# Editing a minibinder against anaerobic ribonucleoside-triphosphate reductase-activating protein

The target is anaerobic ribonucleoside-triphosphate reductase-activating protein.

Target sequence: MNYAKIVPCDIANGEGVRVTLFVQGCNHHCPGCQNPTTWDPNGGQPFTDETLDKIVDLLRPEYIQGLTLTGGDPLLPGNRETVEKIVRRVWQEFEEKKDVWLWTGYKWEDLWNQDSLVVEILANINVLVDGPFIEAEKDISLPYMGSKNQRVIDIKWSLGYKEPTLWWTQEEKGK

Starting minibinder: SREFERKAQEFEEKFEEMGFEERAINILKALAMMAGKKAISVEMLRELYELFQKKFPGLSDEQKELVKEFFELLIEEVEQ

Modelled complex:
Amino acid sequence: MNYAKIVPCDIANGEGVRVTLFVQGCNHHCPGCQNPTTWDPNGGQPFTDETLDKIVDLLRPEYIQGLTLTGGDPLLPGNRETVEKIVRRVWQEFEEKKDVWLWTGYKWEDLWNQDSLVVEILANINVLVDGPFIEAEKDISLPYMGSKNQRVIDIKWSLGYKEPTLWWTQEEKGK
Amino acid sequence: SREFERKAQEFEEKFEEMGFEERAINILKALAMMAGKKAISVEMLRELYELFQKKFPGLSDEQKELVKEFFELLIEEVEQ
Repeated sequence: MNYAKIVPCDIANGEGVRVTLFVQGCNHHCPGCQNPTTWDPNGGQPFTDETLDKIVDLLRPEYIQGLTLTGGDPLLPGNRETVEKIVRRVWQEFEEKKDVWLWTGYKWEDLWNQDSLVVEILANINVLVDGPFIEAEKDISLPYMGSKNQRVIDIKWSLGYKEPTLWWTQEEKGK
Repeated sequence: SREFERKAQEFEEKFEEMGFEERAINILKALAMMAGKKAISVEMLRELYELFQKKFPGLSDEQKELVKEFFELLIEEVEQ
């Protein structure tokens, strides 16, 4: 897996102050995509064990709430082995002390028919933002999504009920 | 410094009094910890100020002024 960048102090992609990893590789190629330079899986630089150690060190301070996985698509088939290793390592180091948010162009309903690595990744994250960016549904007022079709899913709750339970909705004030 | 910590606590109380969202206050508290530990640069603080305005676009003029004053305090602490 390659990655574009690591943002050590990010407030734009999730809740609190976060470490954000922008991975390379995406097959969705959504019209109006904000990150088209992340489509090429061979772009950016190699993700190594040293890269993972750096991310873990960036996560240690108490003022960092968690890790965000975004960029291209962390669930692109070629990325899944490395992303599973990342979320497993973060769980091993921090357990519930750090959360993990993940953005994907895949939909929740389609992910369960894919390989076992996707299930293992989802089991080790807290929040999934699913769905492709759809330019006709773009809404800059949305706090987590680029377009209205996307969802912010509470993974731990959703796995318990085997259906997507939203972590955030426009209808719930103060969430 | 103890003076910085006292001033940051006064701002936190003002944020609560002025009705800031809890998620906004949590970010501002984290930034104060980073500034007090010298774990963040002035350049990063300036960038985060702009991102904060974009993340919370519904702030009143009075709320925006309080946020601006807070970031000025953080920058002063980091420059020491």

All structures and outcomes here are computed predictions, and none has been measured in an experiment.

## The binder's helices around target I11

What happens when the binder takes I27M in helix 2 and L51E in helix 3?

Result: The mutant scores far below the start, which remains the working design. Binder I27 and L51 both lie against target I11, and I27 also meets target G16. The mutant cannot be placed reliably, so its contacts are unknown, but either edit could disturb this nonpolar cluster.

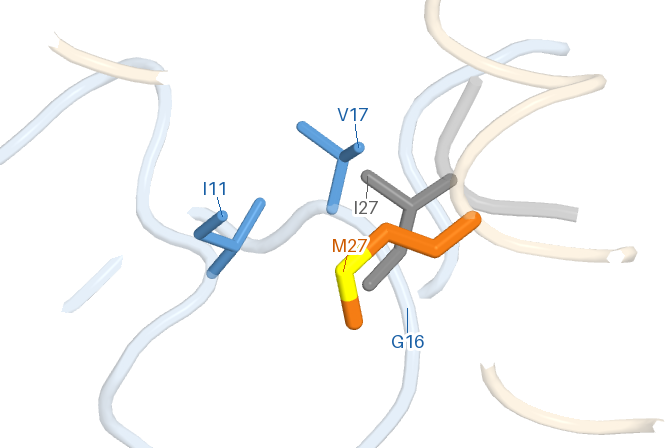
I27M beside target I11, G16 and V17, with the old side chain gray, the new one orange and target residues blue. The close-ups each come from a single predicted structure, whose polar contacts are dashed; only those that persist from model to model count as bonds in the text.

How does the pair I27N and A30G, both in helix 2, fare?

Result: It is computed to be highly unfavorable, and no trustworthy complex emerges. Asparagine puts a polar amide where isoleucine meets target I11 and G16. Glycine removes the methyl resting on target V17 and Y63 and may loosen the helix. Either could be responsible.

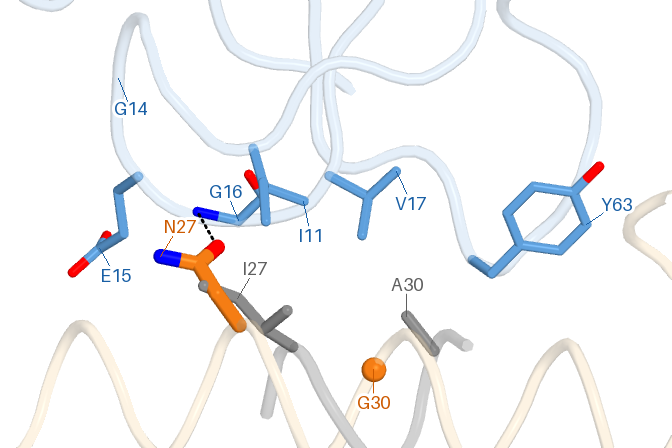
I27N and A30G with target I11, G16, V17 and Y63.

What if L51E comes with R23G in helix 2?

Result: The predicted interaction is about unchanged, and neither edit is kept. Glycine gives up R23's salt bridge to target E15 and hydrogen bond to target Y144, while binder K37 slips off target Y63. Binder K55 gains a hydrogen bond to Y144, perhaps compensating. E51 still rests on target I11, and its tolerance here casts suspicion on I27M in the first mutant.

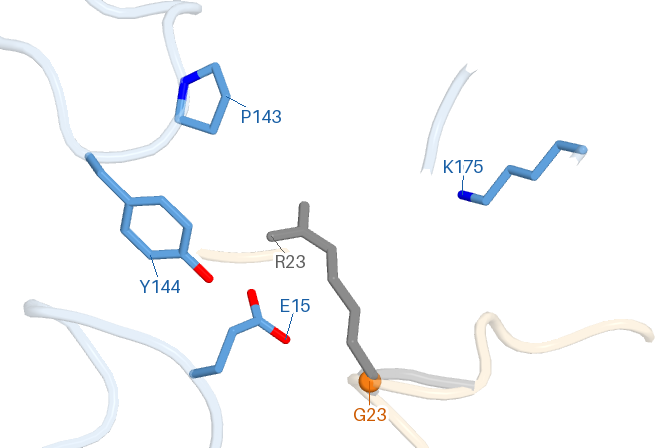
R23G near target E15, P143, Y144 and K175.

What do I27V and the loop edit A39K do together?

Result: The modelled interaction gets much weaker. Valine, one carbon shorter than isoleucine, keeps target G16 but no longer reaches I11. Binder position 39 only grazes target Y63 before and after, so the lost I11 contact is the likelier cause.

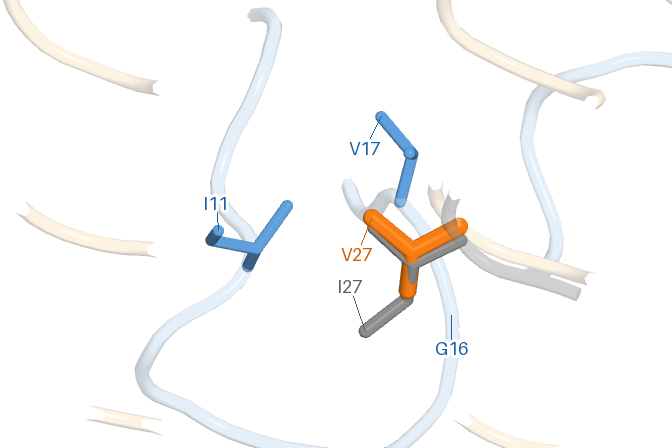
I27V with target I11, G16 and V17.

## Helix 3, from target P8 to I11

How does the binder respond to M44Q in helix 3 and L66A in helix 4?

Result: It scores about level with the working design, which stays. M44 only brushes target C9, glutamine brushes P8 and C9, and binder position 66 has no lasting target contact, so there seems little to lose. Binder K37 again loses its packing against target Y63.

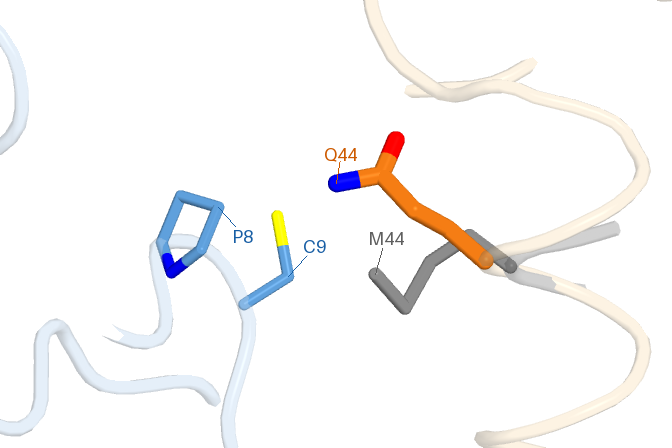
M44Q beside target P8 and C9.

What about F52L alone, in helix 3?

Result: This edit is expected to hurt badly. Leucine still touches target I11, but binder R23 loses its salt bridge to target E15. The larger, flat phenylalanine ring may brace the helices in a way leucine cannot.

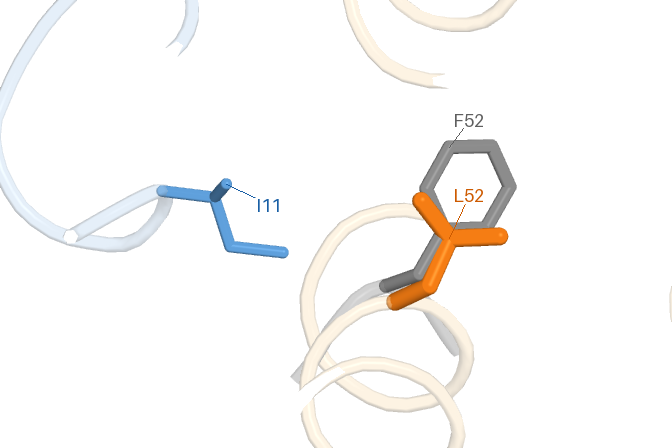
F52L next to target I11.

And what does the neighbouring edit L51A do alone?

Result: The modelled interaction gets stronger, and L51A enters the working design. Alanine meets target I11 just as leucine does, so the contacts do not explain the gain. A small, helix-friendly side chain may simply fit more easily here.

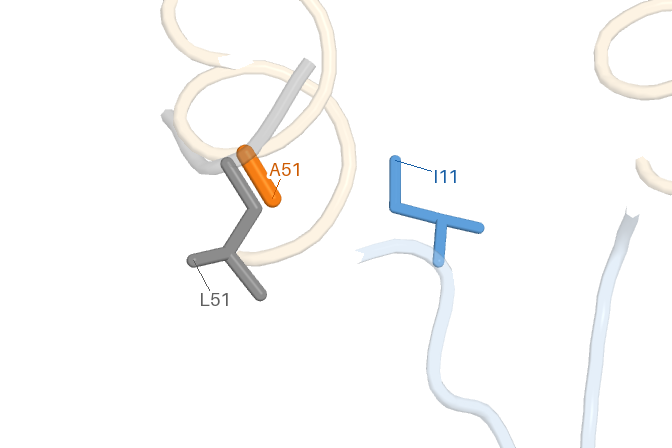
L51A next to target I11.

## Helix 2 and its neighbours, from target Y63 to E15

What comes of combining E21H, in a loop, with M34A in helix 2?

Result: The pair is computed to be favorable, and both edits carry forward. A34 keeps target Y63 but lets go of C9, while binder I40 settles onto C9 and binder L31 onto target V17. Trimming methionine may let these neighbours approach. Binder position 21 loses a glancing touch with target K175, and R23 its hydrogen bond to target Y144. The credit cannot be divided between the edits.

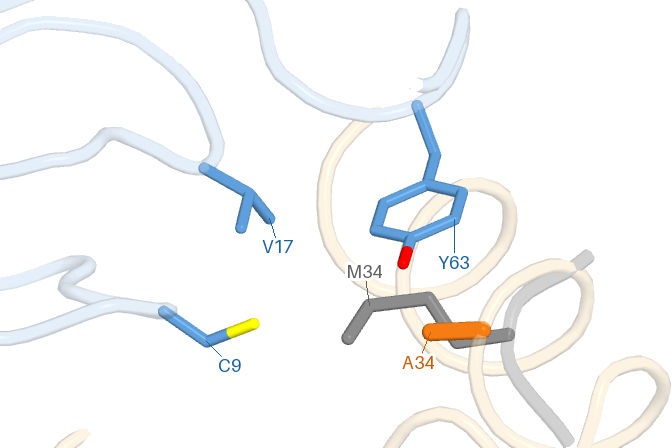
M34A among target C9, V17 and Y63.

How does F52L fare in this background, alongside E22R in helix 2?

Result: The mutant scores far below the working design and has no dependable placement on the target. Binder E22 has no stable contact to lose, whereas F52 sits on target I11. Given its effect alone, F52L is the likelier cause.

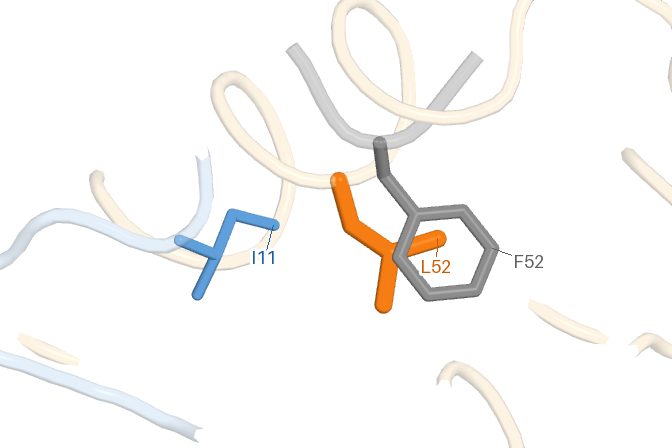
F52L and target I11.

What does M33Q, in helix 2, change?

Result: The edit is computed to be roughly neutral and is not kept. Methionine lies against target E62 and Y63, and glutamine retains only Y63, suggesting that the E62 contact adds little.

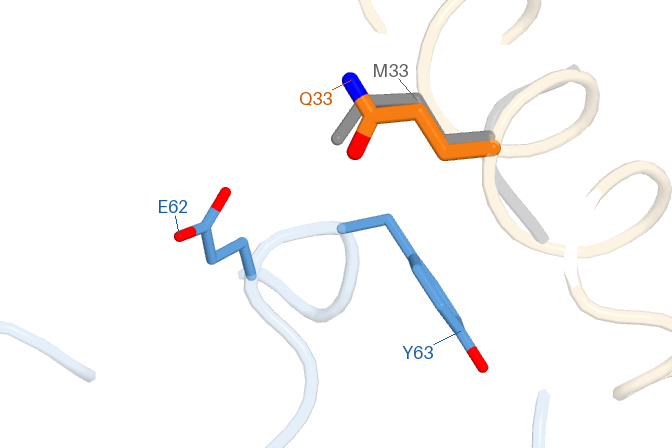
M33Q beside target E62 and Y63.

What if M33Q and F52L arrive together?

Result: The combination is expected to hurt greatly, and its binding geometry is uncertain. Since M33Q alone makes little difference, the evidence again points to losing the phenylalanine ring at target I11.

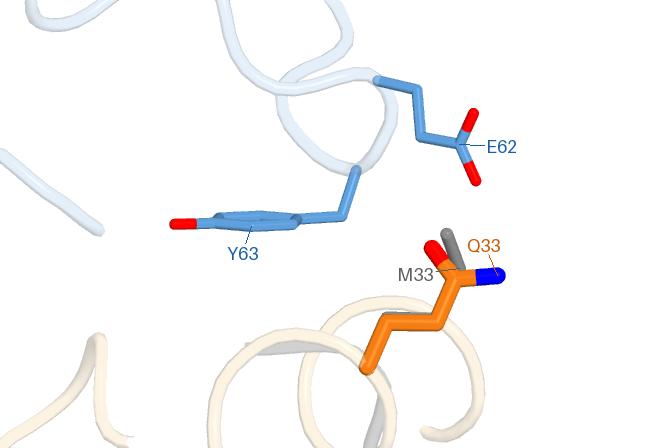
M33Q with target E62 and Y63, with the mutant laid onto the earlier design's pose.

Where do H21N and I27W leave the binder?

Result: They put its score far below the working design's, with no reliable complex to inspect. H21 has no steady target partner at this stage. Tryptophan is probably too bulky for I27's place against target I11 and G16, though the edit is not isolated.

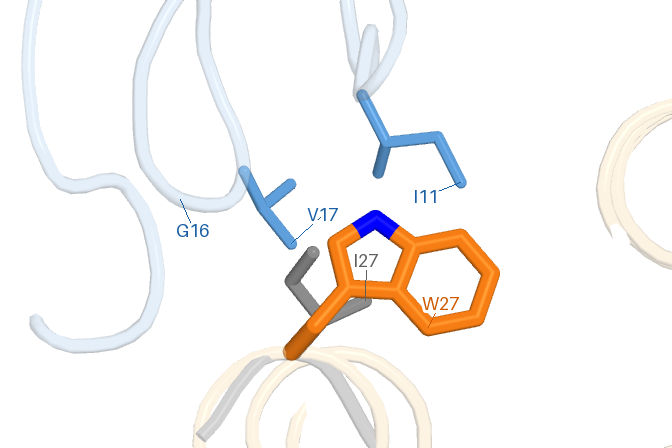
I27W with target I11, G16 and V17, overlaid on the earlier design's pose.

What is the effect of K37E in helix 2 with A39G in the following loop?

Result: The mutant scores above the working design and replaces it. E37 packs against target Y63, which K37 only skims, while binder position 39 stays at Y63's fringe. Glutamate may sit better along the ring, or glycine may ease the turn out of the helix.

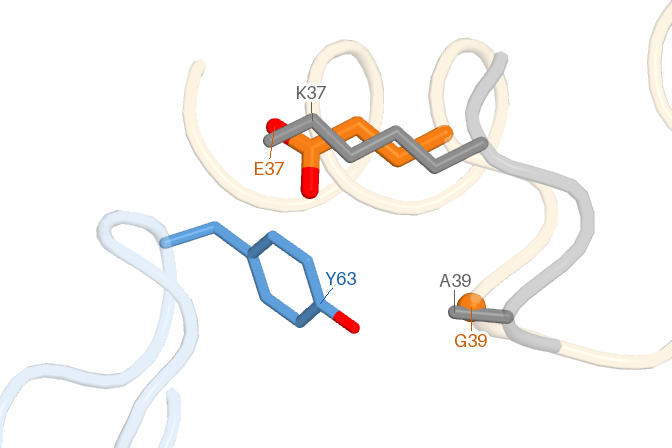
K37E and A39G near target Y63.

How do I27S and G39M play out?

Result: They are computed to be strongly unfavorable, and the binder finds no convincing position. Small, polar serine seems a poor substitute for isoleucine against target I11 and G16. Methionine may also restrict the binder loop near target Y63.

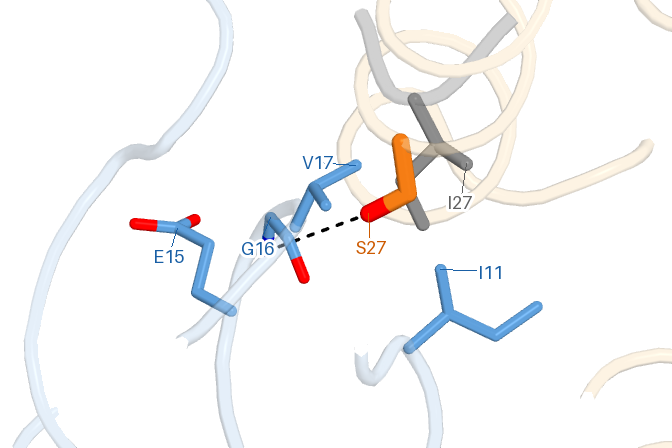
I27S with target I11, E15, G16 and V17.

## Contacts with target C9, E15 and K175

What follows from H21D together with A34M, which restores the original methionine?

Result: The modelled interaction becomes far weaker. M34 regains target C9, but binder I40 and M44 both lose it, consistent with methionine crowding out its neighbours. H21 now rests against target K175 in the working design, and aspartate loses that contact, so both edits may contribute.

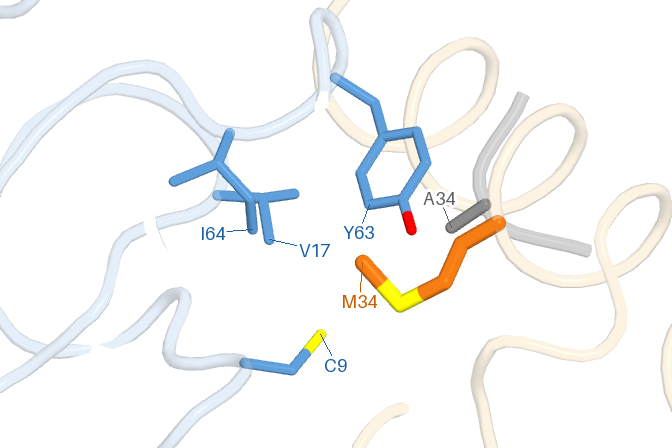
A34M among target C9, V17, Y63 and I64.

What happens with R23Q in helix 2 and L48F in helix 3?

Result: This mutant scores far below the working design. Glutamine trades the salt bridge to target E15 for a hydrogen bond. F48 adds target D10 to leucine's partners, C9 and I11, but binder L31, I40 and F52 lose target V17, C9 and I11, respectively. Because an earlier mutant tolerates losing R23, the likelier explanation is that the new ring wedges the surfaces apart.

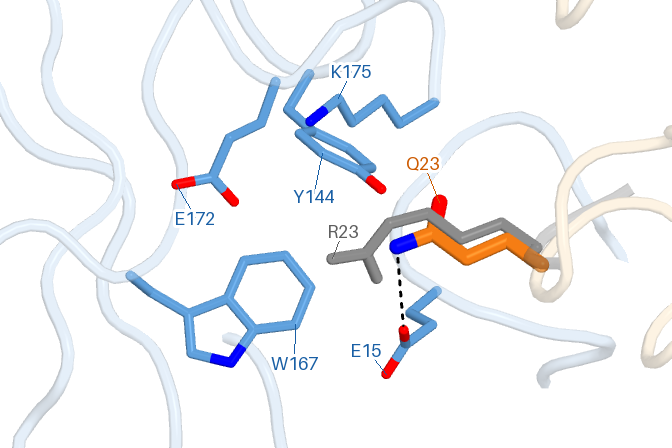
R23Q near target E15, Y144, W167 and K175.

## The whole interface

The best design carries E21H, M34A, K37E, A39G and L51A. It scores far above the start, and its interface is predicted with confidence.

Final sequence: SREFERKAQEFEEKFEEMGFHERAINILKALAMAAGEKGISVEMLRELYEAFQKKFPGLSDEQKELVKEFFELLIEEVEQ

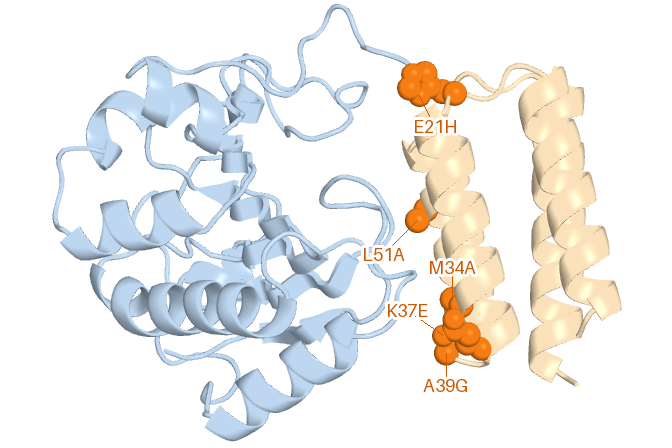
The final complex, with the target pale blue, the binder pale orange and side chains that differ from the start as orange spheres.

The predictions favor a closely fitted nonpolar cluster around target I11: isoleucine at binder position 27, leucine at 48, alanine at 51 and phenylalanine at 52. Binder K55, never edited, adds hydrogen bonds to the target backbone at I11 and G14.

Against target Y63, they favor a helix with small A30 and A34, together with E37 and a nearby loop glycine at 39, although these preferences all come from paired edits. In that arrangement binder L31 reaches target V17, and binder I40 and M44 reach target C9. Binder R23 pairs with target E15 but appears dispensable in at least one setting, and binder H21 rests on target K175. Positions 33 and 44 each accept glutamine in one background.

The predictions argue most directly against leucine at 52. Every mutant replacing I27 also scores far lower, whether the substitute is smaller, larger, more flexible or polar. Extra bulk at 34 or 48 and an acidic residue at 21 look worth avoiding too, though none is tested alone.